Engineer: How does a binder grip a helical surface where leucine and aromatic rings lie among charged and polar side chains?

Analyst: In general, it has to cover the greasy parts while leaving polar groups a partner or access to water. Here the target is a DUF4276 domain-containing protein from Sphingomonadales, and the binder is a nanobody. All structures and changes in binding are computed, with no measurement to confirm them.

Engineer: The target sequence is MLPDLVLIVEGHGDVVAMPHVVAKIGASCGLPLYTSRPIRSRGWGSIKKAGGLEGFVQLAASRHGCERVLIVVDLDDGCPVTERGLLAGRIDKLHERYGVSIEICFCIREFEAWLLASLEELPESDLKPGLDLPIERHDLIRDAKGSLRKFLEDGYSETADQGELAKRIDPSKLYQRDRSFRRFVKATTGIEYPDLDLMLAL

The starting nanobody, numbered sequentially rather than by an antibody scheme, is QVKLEESGGGLVQAGGSLRLSCAASGSTVSDYNVGWFRQAPGKEREFVADIFSVDGRTYYADSVKGRFTIYRDNYKNTVYLQMNSLKPEDTAVYYCNAFSVDTVEQYWGQGTQVTVSS

This is the structural model for those sequences.
Amino acid sequence: MLPDLVLIVEGHGDVVAMPHVVAKIGASCGLPLYTSRPIRSRGWGSIKKAGGLEGFVQLAASRHGCERVLIVVDLDDGCPVTERGLLAGRIDKLHERYGVSIEICFCIREFEAWLLASLEELPESDLKPGLDLPIERHDLIRDAKGSLRKFLEDGYSETADQGELAKRIDPSKLYQRDRSFRRFVKATTGIEYPDLDLMLAL
Amino acid sequence: QVKLEESGGGLVQAGGSLRLSCAASGSTVSDYNVGWFRQAPGKEREFVADIFSVDGRTYYADSVKGRFTIYRDNYKNTVYLQMNSLKPEDTAVYYCNAFSVDTVEQYWGQGTQVTVSS
């Protein structure tokens, strides 16, 4: 049973964390959803440039069983619709060439925003005392990594901690709390929102 | 670091055949996804064919399916493009490309001219 989904992600920590998140989404939805270690990009700029998208997709297609490629990036500026449109022709050619579907999920938020929304899933001993959980309007926090450093008893390091903390995420709760996570669930499952809303109801 | 040298281009009449060679040095060619791309004057570089490192899977542009065959000779450290039933539309500079699945790096050859006369 080789994973049919390959992720292309921005950061080093995302490579470690994302397989755990995808597996948890699958479990919550009752789906056999898995992915292998993601391919690391250097962000949307590296994907957009001539040869960038093509190279990352070619690498994903090299993996046995690959049928679906999902690009997960932060779009700091610009319109997601416009940015997808700029790549549509290149995506179509790659789909024709390799027979893989290619989707782009613009998760404008840091991965750590999902961890902020999930802090109540951690043991109290891992947290600074006196936190009011879940974090109100976590989606407005501009420096999610900095906030995690303040809220966690032992601090936060993306490379050391992101993967372990990702194992604590409850997809049903996070789906209710975070619009970017809802987009990610839709992109990874291929299931439309009305059905997803039922599958992940608390 | 792989270095690629294309050869085998030339002038051929429509309906004829040519075999292009992409000789690799500095690394083992089977460690790379190797492909052929072509660029006609005034046009963008376009995909022709590739062969994957892992399992030798091959992919072809629709315009060349059934006429072109890509294959790898690991003993000679070379990837070939056998081009049959050539058409004037196949006239272009043909470039070899090696893509490392391990490092996400690309290497290009200098190109070889193929000219197909009517």

Each mutant is compared with the parent, the best design so far. What does F52Y in CDR2 do?

Analyst: It ranks far worse. The parent's Phe52 nestles against the target's Gln58, Ala61, Ser62 and Tyr98, while the mutant has no reliable binding pose. The added hydroxyl may not fit in that enclosed spot.

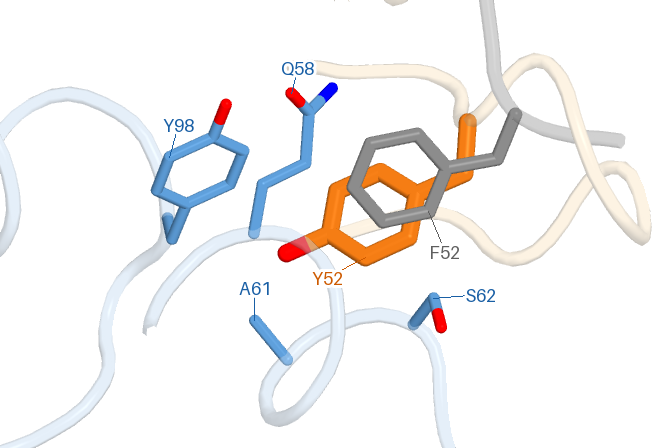
F52Y beside target Gln58, Ala61, Ser62 and Tyr98, with the old side chain gray, the new one orange and target residues blue. Here and below, any dashes link polar atoms that lie close in one sampled model; the discussion ignores those that don't recur across predictions.

Engineer: What about D50A/Y59F/V101F, across CDR2 and CDR3?

Analyst: The combination is predicted to be very harmful. In the parent, Asp50 hydrogen-bonds to target Tyr98, Tyr59 lies against target Arg97 and Tyr98, and Val101 touches target Leu59. Alanine cannot make that bond, but with no dependable pose and several replacements, the blame cannot be assigned.

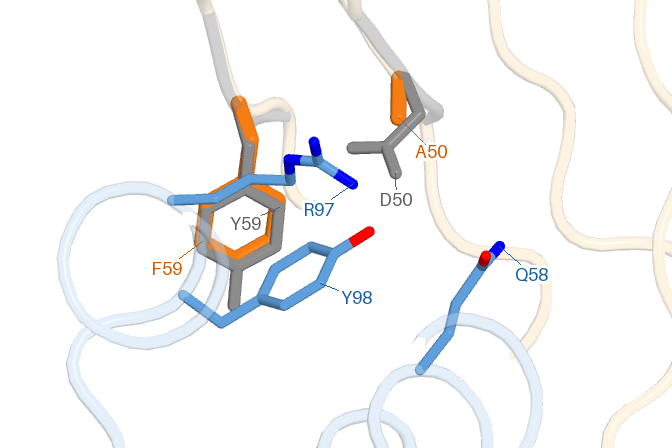
Y59F and D50A, overlaid on the parent's pose, near target Gln58, Arg97 and Tyr98.

Engineer: And D50N by itself?

Analyst: That ranks far worse, and its placement is uncertain. Asparagine keeps aspartate's size but loses the charge, which suggests that the hydroxyl of target Tyr98 prefers a carboxylate as its acceptor.

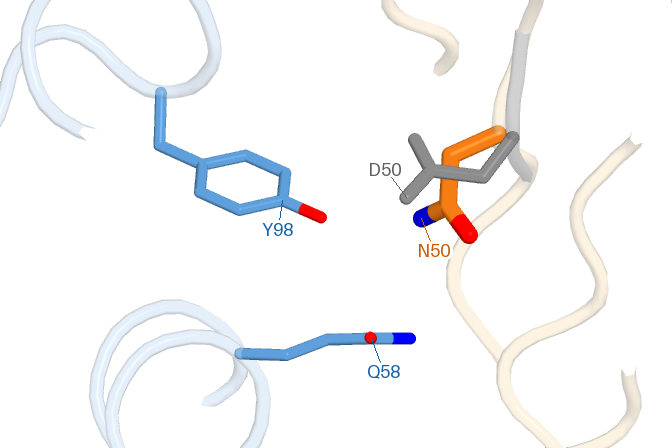
D50N, overlaid on the parent's pose, near target Gln58 and Tyr98.

Engineer: How does D50I/V54N/D55N fare, all in CDR2?

Analyst: Much worse than the parent, with no trustworthy pose. Isoleucine cannot hydrogen-bond to target Tyr98, so the result fits a need for Asp50. However, the binder's Val54 grazes target His64 and its Asp55 rests against it, so those replacements could contribute.

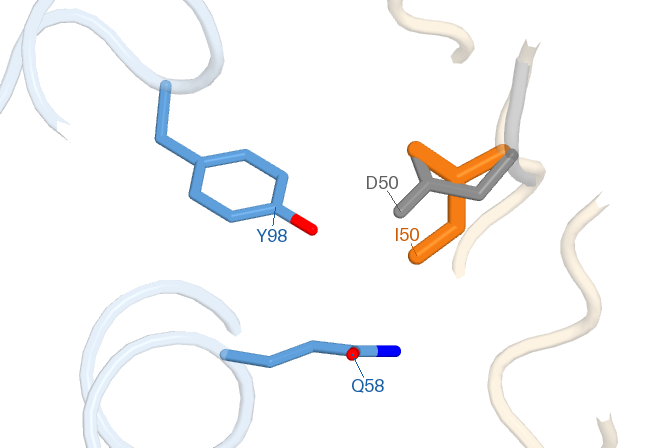
D50I, overlaid on the parent's pose, near target Gln58 and Tyr98.

Engineer: What happens with N33K/F52V/F99Y, one in each CDR?

Analyst: Large harm is predicted. The parent's Asp50 stays, but Asn33, which hydrogen-bonds to target Ser62, becomes a long cation, and Phe52 loses its ring. Phe99, which covers target Gly55, Gln58 and Leu59, gains a hydroxyl. Any of these could explain why no clear pose emerges.

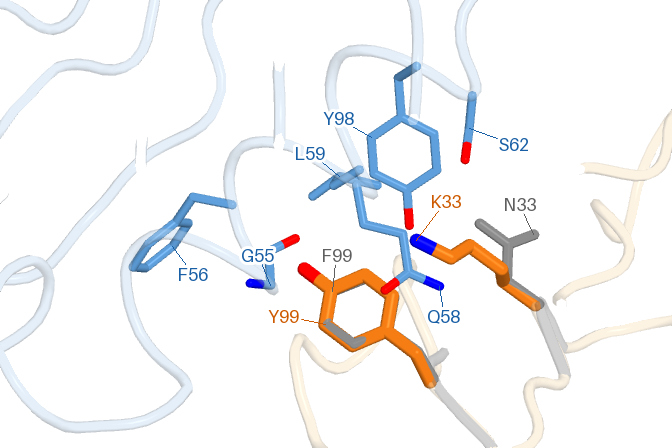
F99Y and N33K, overlaid on the parent's pose, near target Gly55, Phe56, Gln58, Leu59, Ser62 and Tyr98.

Engineer: What does G56D do in CDR2?

Analyst: It ranks worse, without a settled pose. The binder's Gly56 has no lasting target contact, so contacts don't explain this. The loop may need a backbone shape that glycine adopts easily.

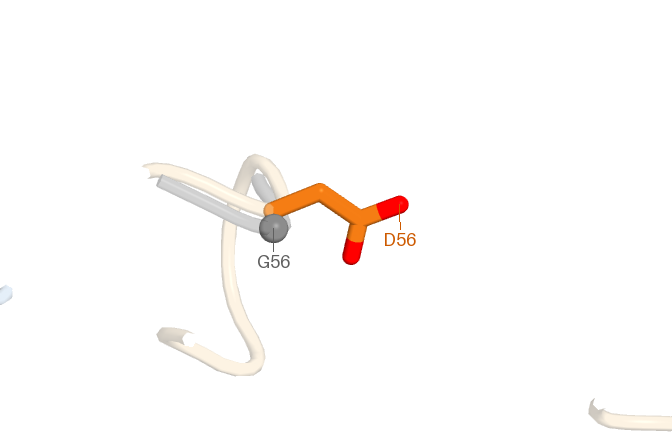
G56D, with no target residue close enough to draw.

Engineer: And next door, D55G?

Analyst: This one is predicted to be harmful. Glycine removes the side chain that lies against target His64 and may also loosen the loop. The mutant's pose is too uncertain to separate those effects.

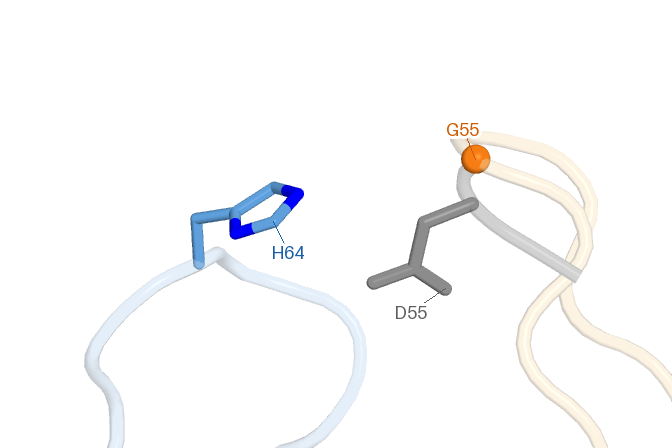
D55G beside target His64.

Engineer: How about Y32F/R57I/V101T, spread over the CDRs?

Analyst: It ranks worse and cannot be placed reliably. The parent's Arg57 hydrogen-bonds to the backbone of target Ala61 and Ser62, which isoleucine's side chain cannot do. Threonine also brings a hydroxyl to the position facing target Leu59, while the binder's Tyr32 has no steady contact to lose. The individual effects remain unknown.

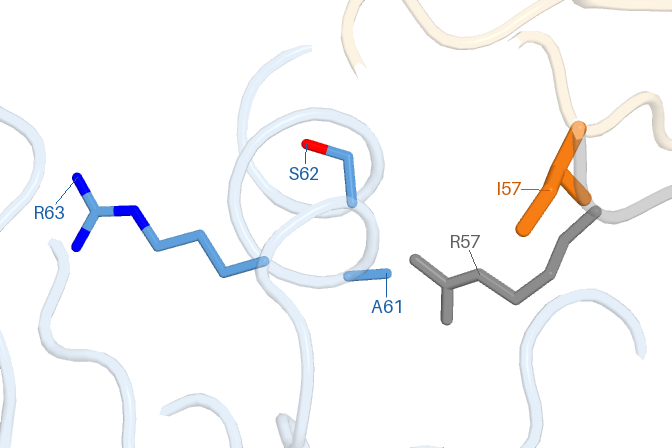
R57I near target Ala61, Ser62 and Arg63.

Engineer: What comes of F52Y/V54I/Y59W in CDR2?

Analyst: The mutant ranks far below the parent, with no credible pose. F52Y does that alone, so we learn little about isoleucine near target His64 or a larger ring against target Arg97 and Tyr98.

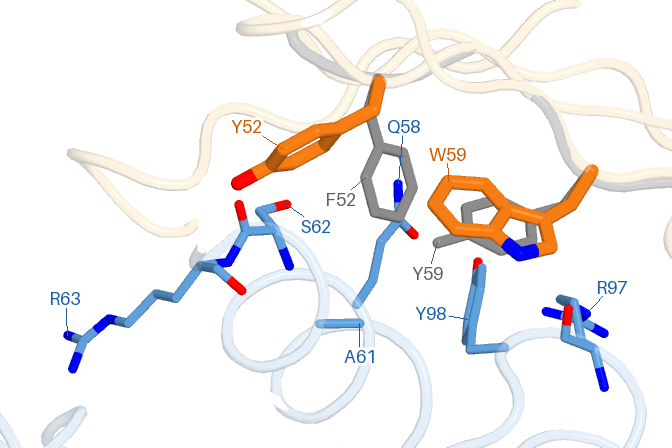
F52Y and Y59W, overlaid on the parent's pose, near target Gln58, Ala61, Ser62, Arg63, Arg97 and Tyr98.

Engineer: And N33L alone, in CDR1?

Analyst: The prediction is that it is harmful, and the pose is again doubtful. Leucine is close to asparagine in size but cannot hydrogen-bond to target Ser62, so this position probably needs a compact polar group.

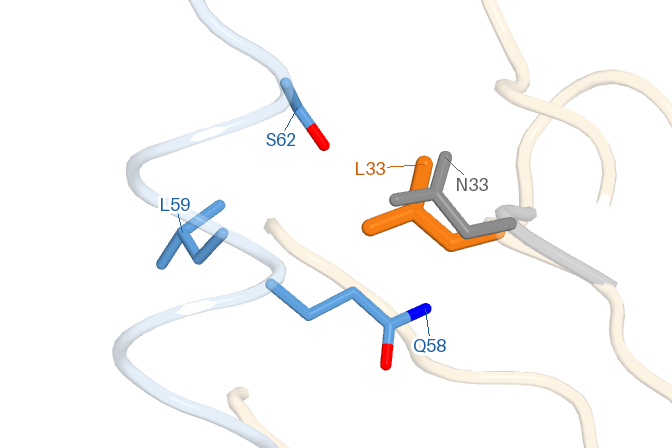
N33L, overlaid on the parent's pose, near target Gln58, Leu59 and Ser62.

Engineer: What does V101L do in CDR3?

Analyst: It ranks better and becomes the parent. Like valine, Leu101 sits against target Leu59, and its longer reach may suit that nonpolar partner. The binder's Val104 gains contact with target Gly55 while Phe52 loses contact with target Gln58, suggesting a small shift in fit.

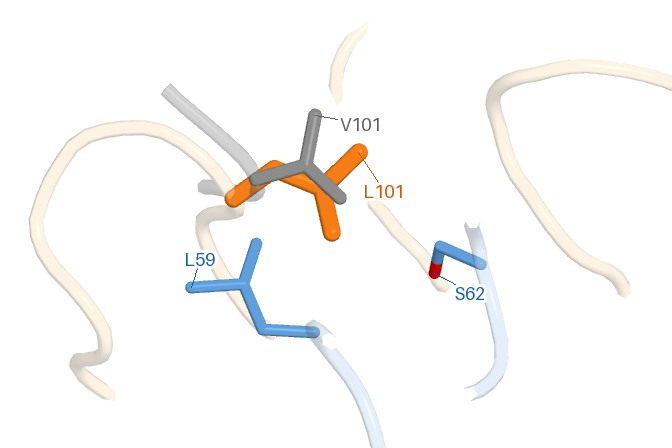
V101L near target Leu59 and Ser62.

Engineer: From there, how does V54I/L101V/D102E fare?

Analyst: It ranks far worse, so Leu101 stays. The restored valine still touches target Leu59, but the binder's Val104 loses target Gly55. Binder position 54 only brushes target Ser62 before and after, and position 102 makes no steady contact either way. Undoing the leucine plausibly contributes, though it may not explain the whole drop.

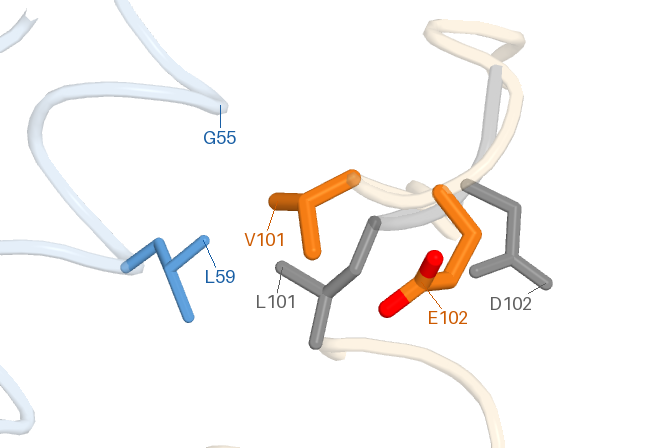
L101V and D102E near target Gly55 and Leu59, with the parent overlaid on the mutant's pose.

Engineer: What about V54D alone, in CDR2?

Analyst: It is predicted to be very harmful, leaving no reliable pose. The parent's Val54 merely skims target Ser62, so lost contact hardly accounts for that.

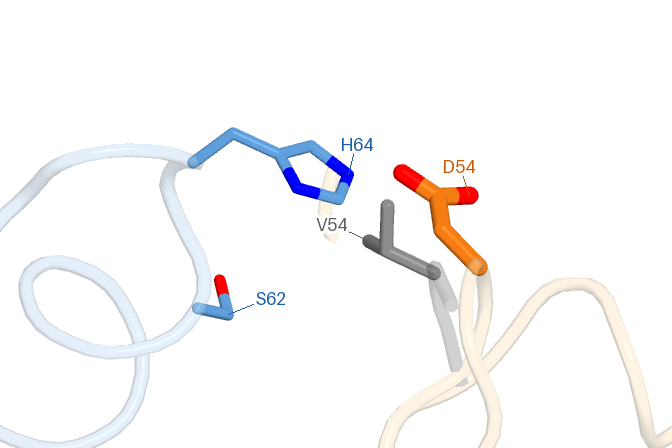
V54D near target Ser62 and His64.

Engineer: And Q106L in CDR3?

Analyst: That ranks much worse. Gln106 hydrogen-bonds to the backbone of target Gly51 in the starting design, but in this parent it only grazes Gly51 and Glu54. Leucine may fit that surface poorly, though no dependable pose shows how.

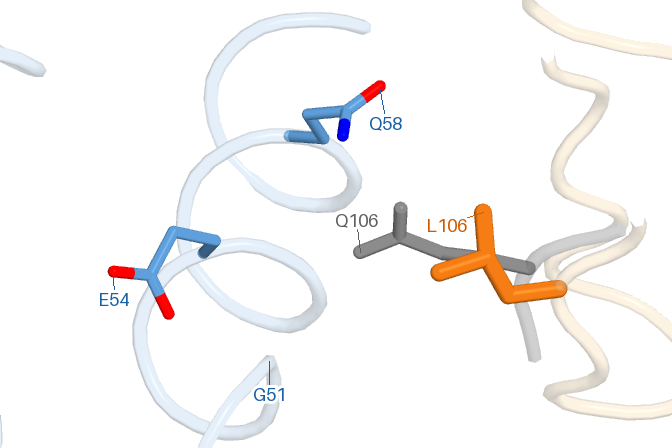
Q106L, overlaid on the parent's pose, near target Gly51, Glu54 and Gln58.

Engineer: What does T28S do in CDR1?

Analyst: It is predicted to be harmless, ranking about level, and the parent keeps threonine. Neither side chain steadily touches the target, so losing a methyl probably matters little.

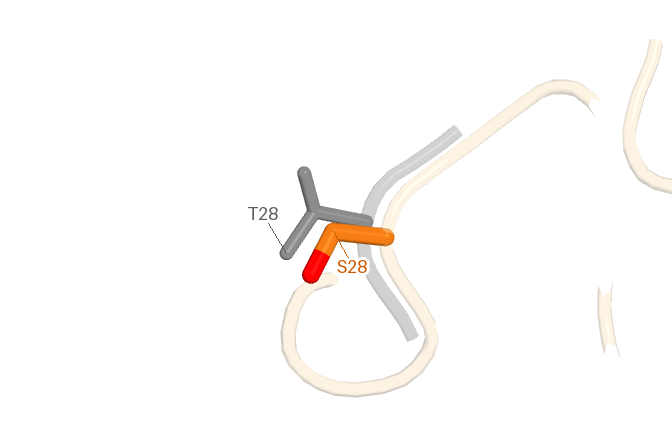
T28S, with no target residue close enough to draw.

Engineer: How does V54D/S100D/Q106F fare, across CDR2 and CDR3?

Analyst: The set is predicted to be helpful and is carried forward. Where glutamine made only glancing contact, Phe106 lies against target Gly51, Glu54 and Gly55. Glycines leave the backbone exposed, which may suit a flat ring better than branched leucine. Neither new aspartate holds a target contact, and the binder's Asp62 now approaches the like-charged target Glu96. The ring is a plausible source of the gain, but no mutant isolates it, and the contacts don't explain why V54D is tolerated here.

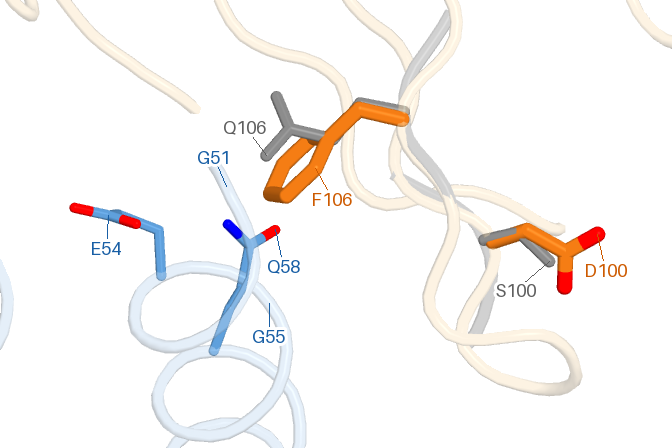
Q106F and S100D near target Gly51, Glu54, Gly55 and Gln58.

Engineer: Which design is best overall?

Analyst: That last mutant, carrying V54D/S100D/V101L/Q106F. It ranks far better than the start, with moderate confidence in its predicted interface. Its sequence is QVKLEESGGGLVQAGGSLRLSCAASGSTVSDYNVGWFRQAPGKEREFVADIFSDDGRTYYADSVKGRFTIYRDNYKNTVYLQMNSLKPEDTAVYYCNAFDLDTVEFYWGQGTQVTVSS

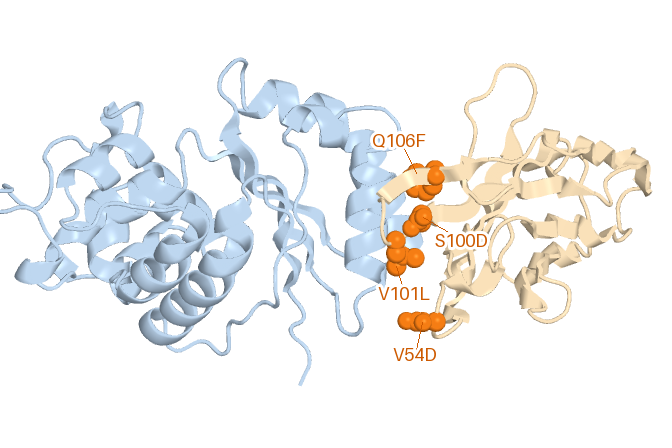
The final complex, with the target pale blue, the binder pale orange and side chains that differ from the start as orange spheres.

Engineer: So what does this target want from a binder?

Analyst: The predictions favor a nonpolar CDR3 face over the target's Gly51 to Leu59 stretch, made of Phe99, Leu101, Val104 and Phe106. They also favor the binder's Phe52 against target Ala61, Ser62 and Tyr98, with polar partners around it. Asp50 bonds to target Tyr98, Asn33 to Gln58 and Ser62, Asp55 to His64, and Arg57 to the backbone of Ala61 and Ser62. In the final model, the binder's Tyr59 also meets target Tyr98, while framework Phe37 and Phe47 flank target Arg97 and Glu44 pairs with target Lys93, though those framework residues are never varied.

On the binder, the predictions argue against tyrosine at 52, losing the charge at 50, leucine at 33 or 106, glycine at 55 and aspartate at 56. Aspartate at 54 calls for caution, since it ranks far worse alone and is tolerated only alongside S100D/Q106F.